Biochemist: The target is an MmcQ/YjbR family DNA-binding protein from Chromobacteriaceae, possibly just one domain of it, and the binder is an antibody Fv.

Target sequence: MPLPAALFDEMLDHARALPGAEFDVKWGGTRVVSIGGKMFLVCGEAGISYKVADDDFLALSGLPGVRPAPYLARARWVQVVSLEALAPDDIRRGIERSRQLVLSKLPKAQRQAWS

Starting Fv: VH: EVQLVQSGAEVKKPGASVKVSCKASGYSLSFIILYWVRQAPGQGLEWIGEILDIEGTINFNEKFKSRATLTVDTSTSTAYLELSSLRSEDTAVYYCARLSDKDYWGQGTLVTVSS VL: DIQMTQSPSSLSASVGDRVTITCKASQNIYFFLAWFQQKPGKAPKGLIYSASYLQSGVPSRFSGSGSGTDFTLTISSLQPEDFATYYCQQELGNSATFGQGTKVEIK

Predicted starting complex, target first:
Amino acid sequence: MPLPAALFDEMLDHARALPGAEFDVKWGGTRVVSIGGKMFLVCGEAGISYKVADDDFLALSGLPGVRPAPYLARARWVQVVSLEALAPDDIRRGIERSRQLVLSKLPKAQRQAWS
Amino acid sequence: EVQLVQSGAEVKKPGASVKVSCKASGYSLSFIILYWVRQAPGQGLEWIGEILDIEGTINFNEKFKSRATLTVDTSTSTAYLELSSLRSEDTAVYYCARLSDKDYWGQGTLVTVSS
Amino acid sequence: DIQMTQSPSSLSASVGDRVTITCKASQNIYFFLAWFQQKPGKAPKGLIYSASYLQSGVPSRFSGSGSGTDFTLTISSLQPEDFATYYCQQELGNSATFGQGTKVEIK
Repeated sequence: MPLPAALFDEMLDHARALPGAEFDVKWGGTRVVSIGGKMFLVCGEAGISYKVADDDFLALSGLPGVRPAPYLARARWVQVVSLEALAPDDIRRGIERSRQLVLSKLPKAQRQAWS
Repeated sequence: EVQLVQSGAEVKKPGASVKVSCKASGYSLSFIILYWVRQAPGQGLEWIGEILDIEGTINFNEKFKSRATLTVDTSTSTAYLELSSLRSEDTAVYYCARLSDKDYWGQGTLVTVSS
Repeated sequence: DIQMTQSPSSLSASVGDRVTITCKASQNIYFFLAWFQQKPGKAPKGLIYSASYLQSGVPSRFSGSGSGTDFTLTISSLQPEDFATYYCQQELGNSATFGQGTKVEIK
């Protein structure tokens, strides 16, 4: 079952409310949210993608309705394509965690601005 | 639809450098992941490296790491591969590719290195 | 570096045949493997990522399977447009190494 269209808007609204969030539309329609110029959420036609911790990557990408984001396994990104294993609140927590992971790799001055 | 248009064929002498461009059409100013791949005449595909734009990192095949430079000009939506210290073995068609659940490939750029 | 070995190097088949191409990794890559198709004079085209997920627009006669070190691309009923060279690529290491390719030719 594909993700409900309303879910994309809900997750984008959630991400955009996080400190330092920057919304943009890329590649003719792909909605993204960034911090410090680096993406932490990608909402595309195929699903909702975000970064996960190294230790969680294999487990999360093996869940029903979750897969490695295409060609982004080295970056530890997953893509949610259905709500079989993850509930909307799980995705919200994942997006928050993704923001923190991305923030942790920014230059020190930028990190301090959004911590 | 996104298209990748590469610069034209190049003929170079050993020891020279070449810079191949890859311009994205459309409204997007960045790539999630961009591959550079080459193929010598009659040979298989060889991965040169990638711009993992989603994280702002660049990864190289060790074979090319000392001679290759990957850059992006976001104002023109153009990526560049520069390869220095050319040898006759570098004669190949060079491709750029934007990869996701649907991929887009440039048309290829023939670089010929001859004495 | 992770080395990728394909077999066979080439094969001849007829339209309608079931075709199987294998790819072996030099170390465990879990399910982080992609398959590409390339026709002469054309850029490659992605078919499968993460061992078994079809790219958008790829016909369902293509399937991928395997994990660990041994992977398979299957074409259930070969069509005239499927005569091409097929490459596997590992997605796990810091390099994205390709296999050497398998050429599928008309018998």

Where is the site?

Structural biologist: It centers on the loop from Ala69 to Arg76, flanked by Trp27, several lysines and the helix carrying Phe57 and Leu58. Target residues have no prefix, H: and L: mark the heavy and light chains, and numbering is sequential along each. Structures and outcomes alike are computed, with each effect inferred by comparing modelled interfaces. Each mutant is built on the reference, the best design so far.

Biochemist: What do H:Ser30→Glu and L:Tyr49→Phe do?

Structural biologist: Predicted binding is essentially unchanged. H:Glu30, in CDR-H1, keeps the backbone hydrogen bond to Trp27 and adds a salt bridge to Lys26. Framework L:Phe49 still lies against Arg67, Pro70 and Tyr71, but lacks the hydroxyl that bonded to Arg67. Gain and loss may cancel.

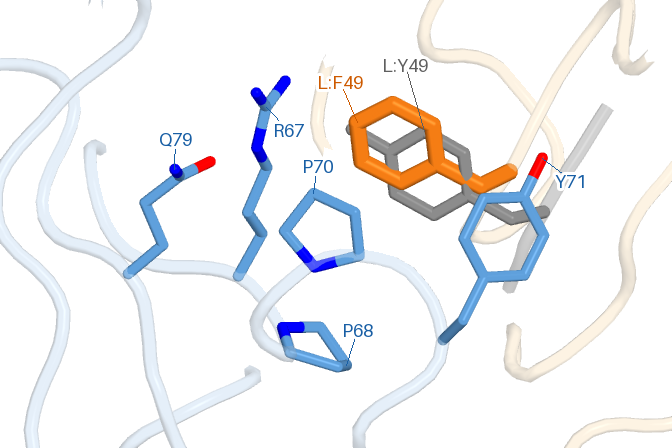
L:Tyr49→Phe near Arg67, Pro70 and Tyr71, with the old side chain gray, the new one orange and target residues blue. Dashes in these pictures mark polar contacts in a single prediction; the text counts only contacts that most of the models share.

Biochemist: And H:Ser100→Ala with L:Ala96→Val?

Structural biologist: The modelled interface holds level. Before and after, H:100 in CDR-H3 only grazes Pro70 and Tyr71, as L:96 in CDR-L3 does Arg74. H:Tyr35 loses its hydrogen bond to Arg74 at no evident cost. The starting design remains the reference.

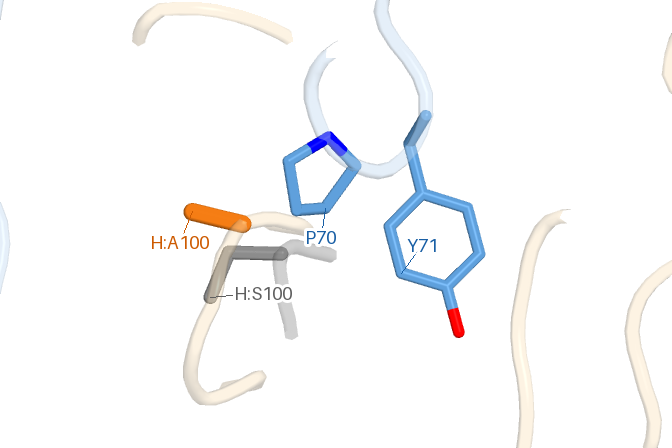
H:Ser100→Ala beside Pro70 and Tyr71.

Biochemist: Suppose H:Ser100→Ala accompanies H:Gly56→Asn?

Structural biologist: No real change is predicted. In CDR-H2, H:Asn56 rests against Lys38, which glycine scarcely reached, and the backbone of H:Asp53 bonds to that lysine. H:Ala100 stays peripheral, while L:Phe31 leaves Leu58, perhaps offsetting the gains.

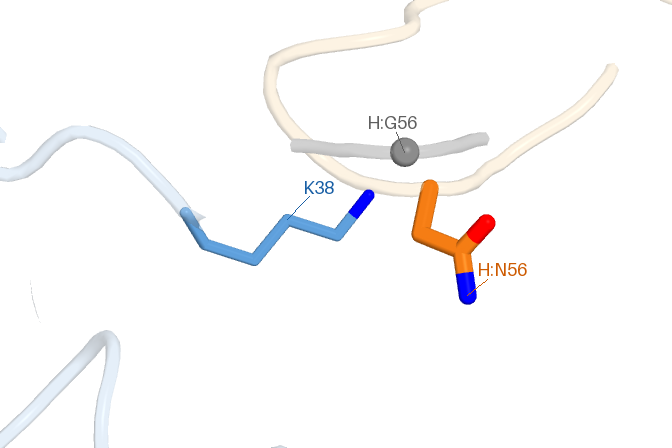
H:Gly56→Asn beside Lys38.

Biochemist: What about L:Phe31→Leu?

Structural biologist: It is predicted to leave binding about the same. The CDR-L1 ring spans Leu58, Ser61 and Pro68, whereas the smaller leucine keeps only Pro68. The H:Tyr35 bond also goes, so these contacts seem dispensable here.

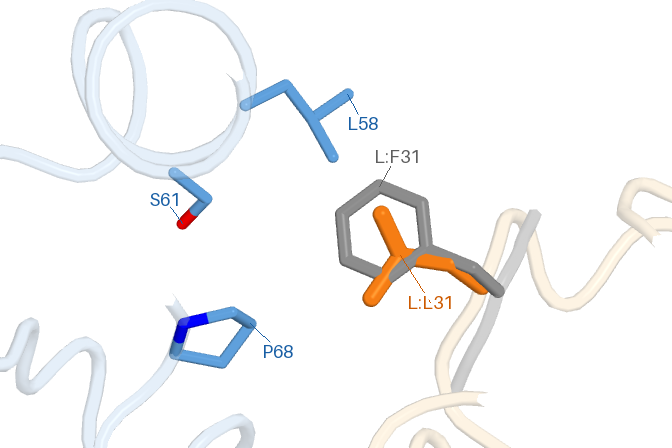
L:Phe31→Leu with Leu58, Ser61 and Pro68.

Biochemist: How about H:Glu55→Val, L:Phe31→Tyr and L:Gln55→Thr?

Structural biologist: Together they are predicted to weaken binding. Valine in CDR-H2 gives up the Lys51 salt bridge and close contact with Ala75. L:Tyr31 hydrogen-bonds to Ser61 but leaves Leu58. L:Thr55, in CDR-L2, still bonds to Tyr71 without nestling against it. The lost charge pair is a plausible cause, though no replacement is isolated.

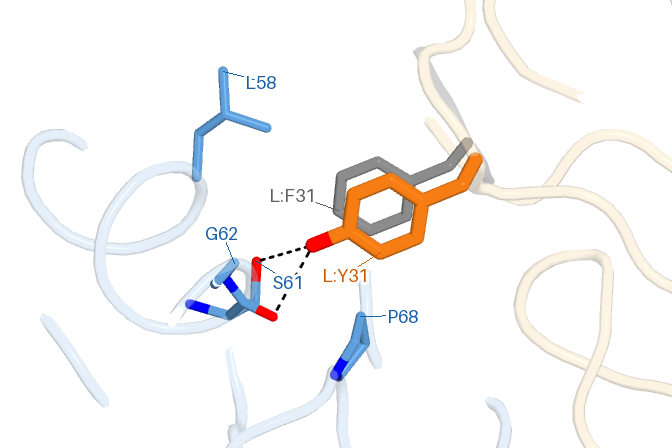
L:Phe31→Tyr with Leu58, Ser61 and Pro68.

Biochemist: What happens with H:Ser30→Asp, H:Asp103→Glu and L:Ala96→Leu?

Structural biologist: The modelled interface improves, and this mutant becomes the reference. H:Asp30 trades the Trp27 backbone bond for contact with Lys26 and Met39. The longer H:Glu103, in CDR-H3, hydrogen-bonds to Tyr71, where aspartate had no steady partner, and L:Leu96 now leans on Arg74. Elsewhere, H:Ser28 bonds to Trp27 and H:Lys102 pairs with Glu45, while the H:Tyr35 bond and some Leu58 contacts disappear. Extra reach may help, but the credit cannot be divided.

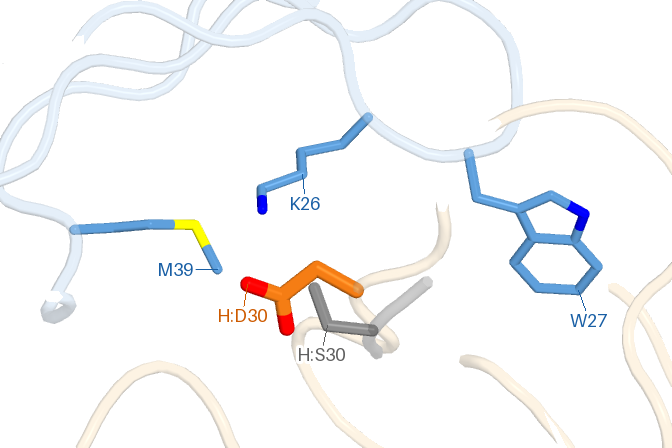
H:Ser30→Asp among Lys26, Trp27 and Met39.

Biochemist: And H:Asp53→Phe?

Structural biologist: Predicted stability hardly moves, so the reference stays. The aspartate had no steady contact, and phenylalanine bonds to Lys38 through its backbone, which needs no ring. The pose shifts, passing Trp27 from H:Val2, H:Ser28 and H:Leu29 to H:Ile32, H:Ser100 and H:Asp101.

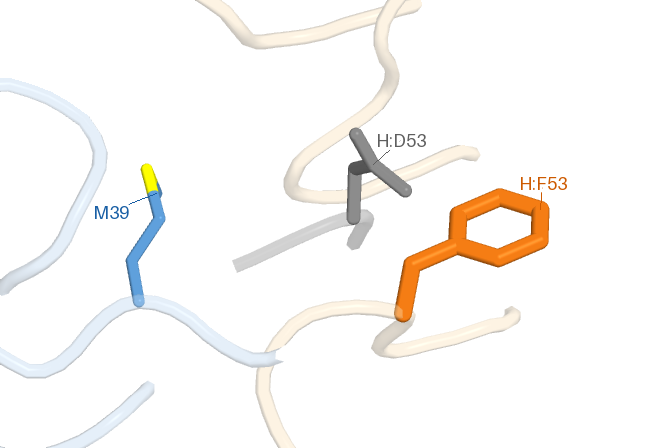
H:Asp53→Phe near Met39.

Biochemist: What does H:Leu99→Glu do?

Structural biologist: It is predicted to stabilize the complex and is carried forward. Both side chains lie against Tyr71 from CDR-H3. The pose shifts: Trp27 leaves H:Val2, H:Ser28 and H:Leu29 for H:Asp30 and H:Ile32, and the H:Asp53 backbone bonds to Lys38. The previous mutant rearranged similarly without benefit, so the contacts do not explain the gain. Negative charge may suit this basic site.

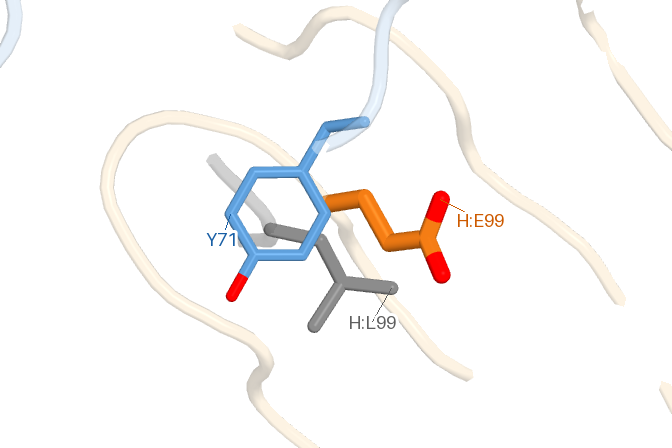
H:Leu99→Glu beside Tyr71.

Biochemist: What about H:Glu50→Ser?

Structural biologist: The modelled interface deteriorates. This CDR-H2 glutamate forms a salt bridge with Arg74, whereas short, neutral serine finds no steady partner. As the only replacement, it suggests that this charge pair matters.

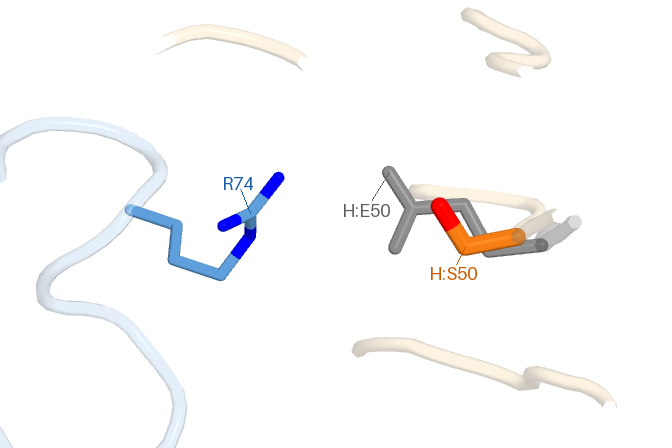
H:Glu50→Ser beside Arg74.

Biochemist: And H:Ser100→Ala with L:Gln55→Glu?

Structural biologist: The pair is predicted to strengthen binding and becomes the reference. H:Ala100 touches Trp27 as serine did. L:Glu55 keeps the Tyr71 hydrogen bond, though with less packing, and a carboxylate may accept that bond more strongly. H:Ile54 gains Ala75, while H:Asp53 loses a salt bridge to Lys38. Earlier mutants with the alanine were neutral, which points toward the glutamate, but their pose differed.

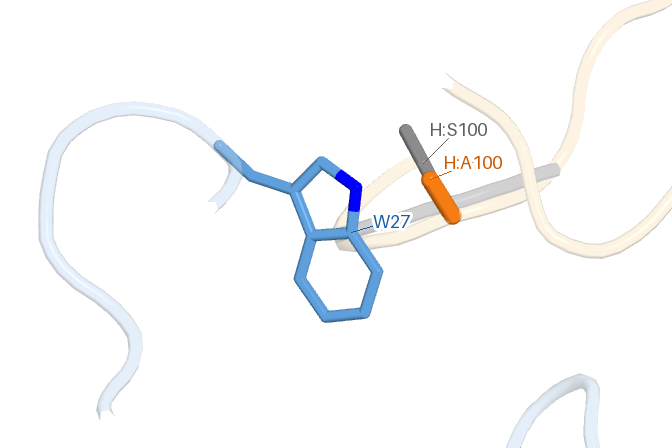
H:Ser100→Ala beside Trp27.

Biochemist: How does H:Asp101→Ser fare?

Structural biologist: It is predicted to destabilize the complex sharply. Either side chain touches Trp27, but elsewhere H:Asp30 loses Trp27, H:Ile54 loses Ala75, and H:Glu55 loses a salt bridge to Lys105. The aspartate may hold CDR-H3 in shape or contribute useful charge, since its direct contact does not explain the drop.

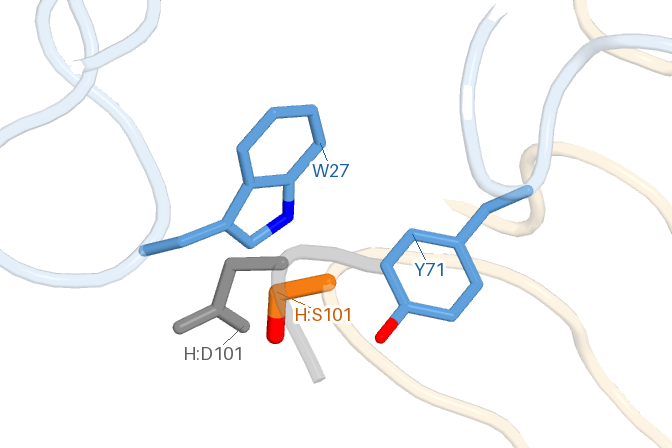
H:Asp101→Ser with Trp27 and Tyr71.

Biochemist: And H:Ile54→Val?

Structural biologist: Predicted binding stays level, and the reference is unchanged. One carbon shorter, this CDR-H2 side chain gives up Ala75 but keeps its hydrophobic contact with Leu72 and Trp77. H:Asp53 regains the Lys38 salt bridge.

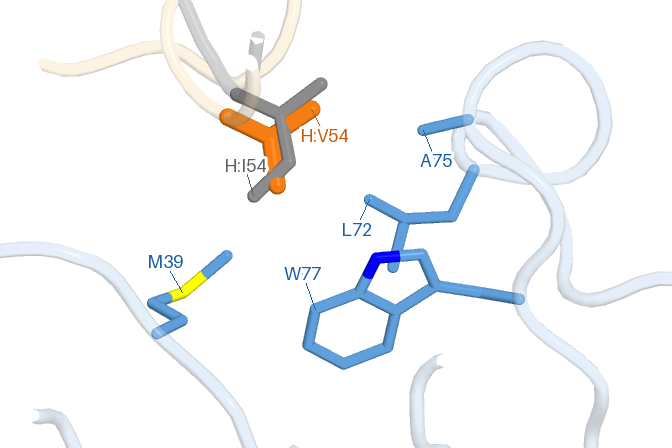
H:Ile54→Val among Leu72, Ala75 and Trp77.

Biochemist: What if H:Ile54→Val comes with H:Lys102→Leu?

Structural biologist: The modelled interface deteriorates badly. Valine now leaves Leu72, Ala75 and Trp77 and merely brushes Lys38 and Met39, although H:Asp53 again pairs with Lys38. Valine alone was tolerated, which implicates the leucine or the combination. Both residues at H:102 only skim Tyr71, so the effect is probably indirect.

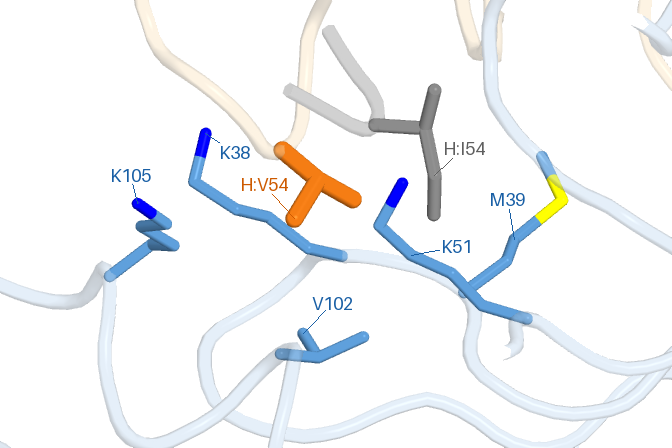
H:Ile54→Val near Lys38, Met39 and Lys51, with the old binder laid onto the new pose.

Biochemist: And H:Leu52→Asp, H:Ile54→Val and H:Asp101→Ser together?

Structural biologist: They are predicted to weaken binding. H:Asp52 loses leucine's faint contact with Arg74, H:Val54 keeps only Leu72, and H:Ser101 still meets Trp27. H:Asp30 gains a bond to the Trp27 backbone, but its salt bridge to Lys26 breaks, as does that from H:Glu55 to Lys51. The serine is the likeliest cause, although its predicted penalty alone was larger.

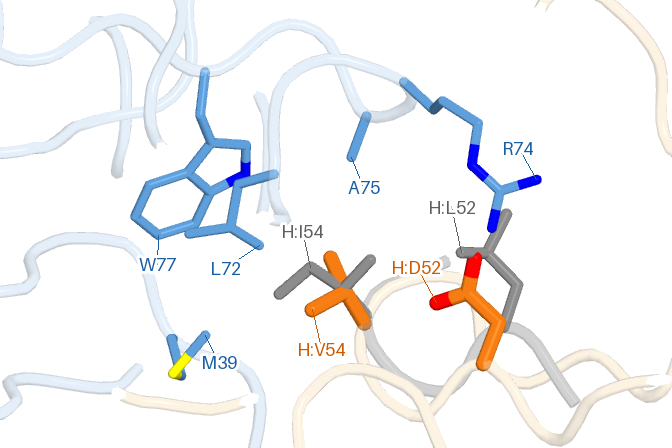
H:Ile54→Val and H:Leu52→Asp near Leu72, Arg74 and Trp77.

Biochemist: What about L:Phe32→Tyr, L:Tyr49→Asp and L:Gly93→Asp?

Structural biologist: They are predicted to destabilize the complex severely, and the Fv cannot be placed reliably, so its new contacts are unknown. In the reference, L:Phe32 meets Phe57 and Arg76, L:Tyr49 covers Pro68 and Pro70 and bonds to the Pro68 backbone, and L:Gly93 grazes Arg74. Replacing a ring with a charge against prolines could be costly, but any of these replacements may contribute.

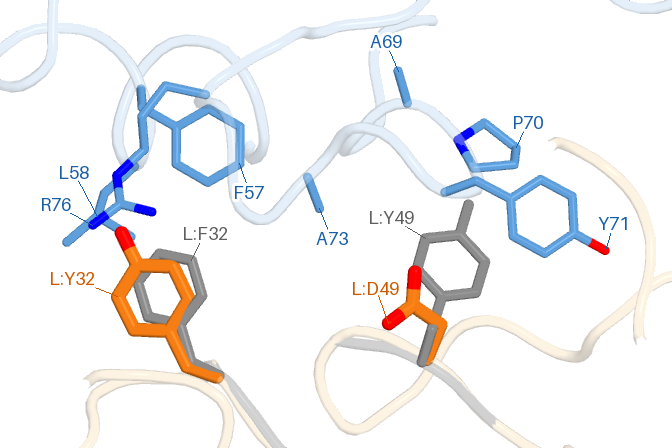
L:Phe32→Tyr and L:Tyr49→Asp near Phe57, Pro70 and Arg76, with the mutant laid onto the earlier design's pose.

Biochemist: Which design is best overall?

Structural biologist: The one carrying H:Ser30→Asp, H:Leu99→Glu, H:Ser100→Ala, H:Asp103→Glu, L:Gln55→Glu and L:Ala96→Leu. It is predicted to bind far better than the starting Fv, with a confidently modelled interface.

Final Fv: VH: EVQLVQSGAEVKKPGASVKVSCKASGYSLDFIILYWVRQAPGQGLEWIGEILDIEGTINFNEKFKSRATLTVDTSTSTAYLELSSLRSEDTAVYYCAREADKEYWGQGTLVTVSS VL: DIQMTQSPSSLSASVGDRVTITCKASQNIYFFLAWFQQKPGKAPKGLIYSASYLESGVPSRFSGSGSGTDFTLTISSLQPEDFATYYCQQELGNSLTFGQGTKVEIK

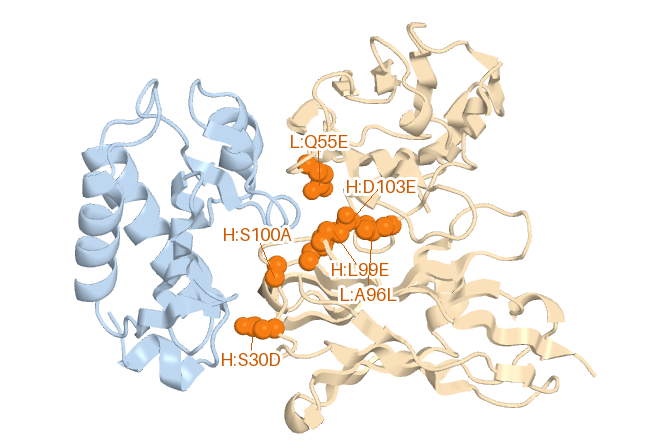
The whole final complex, with the target pale blue, the binder pale orange and side chains that differ from the start as orange spheres.

Biochemist: So what does this target want from a binder?

Structural biologist: The predictions favor acidic side chains facing its basic ones: H:Glu50 at Arg74 and, less firmly, H:Glu55 at Lys51 and Lys105 and H:Asp30 at Lys26. They favor glutamates around Tyr71, at H:99, H:103 and L:55, though only H:Glu99 is isolated, and aspartate at H:101 beside Trp27.

The nonpolar patches appear to suit isoleucine or valine at H:54 against Leu72 and Trp77, leucine at L:96 along Arg74, and aromatic rings at L:32 against Phe57 and L:49 against the prolines. H:53 and L:31 show some tolerance.

The predictions argue against serine at H:50 or H:101, and against leucine at H:102, at least alongside H:Val54. Added negative charge is no general remedy, since the mutants with aspartate at H:52, or at L:49 and L:93, are both predicted to bind more weakly.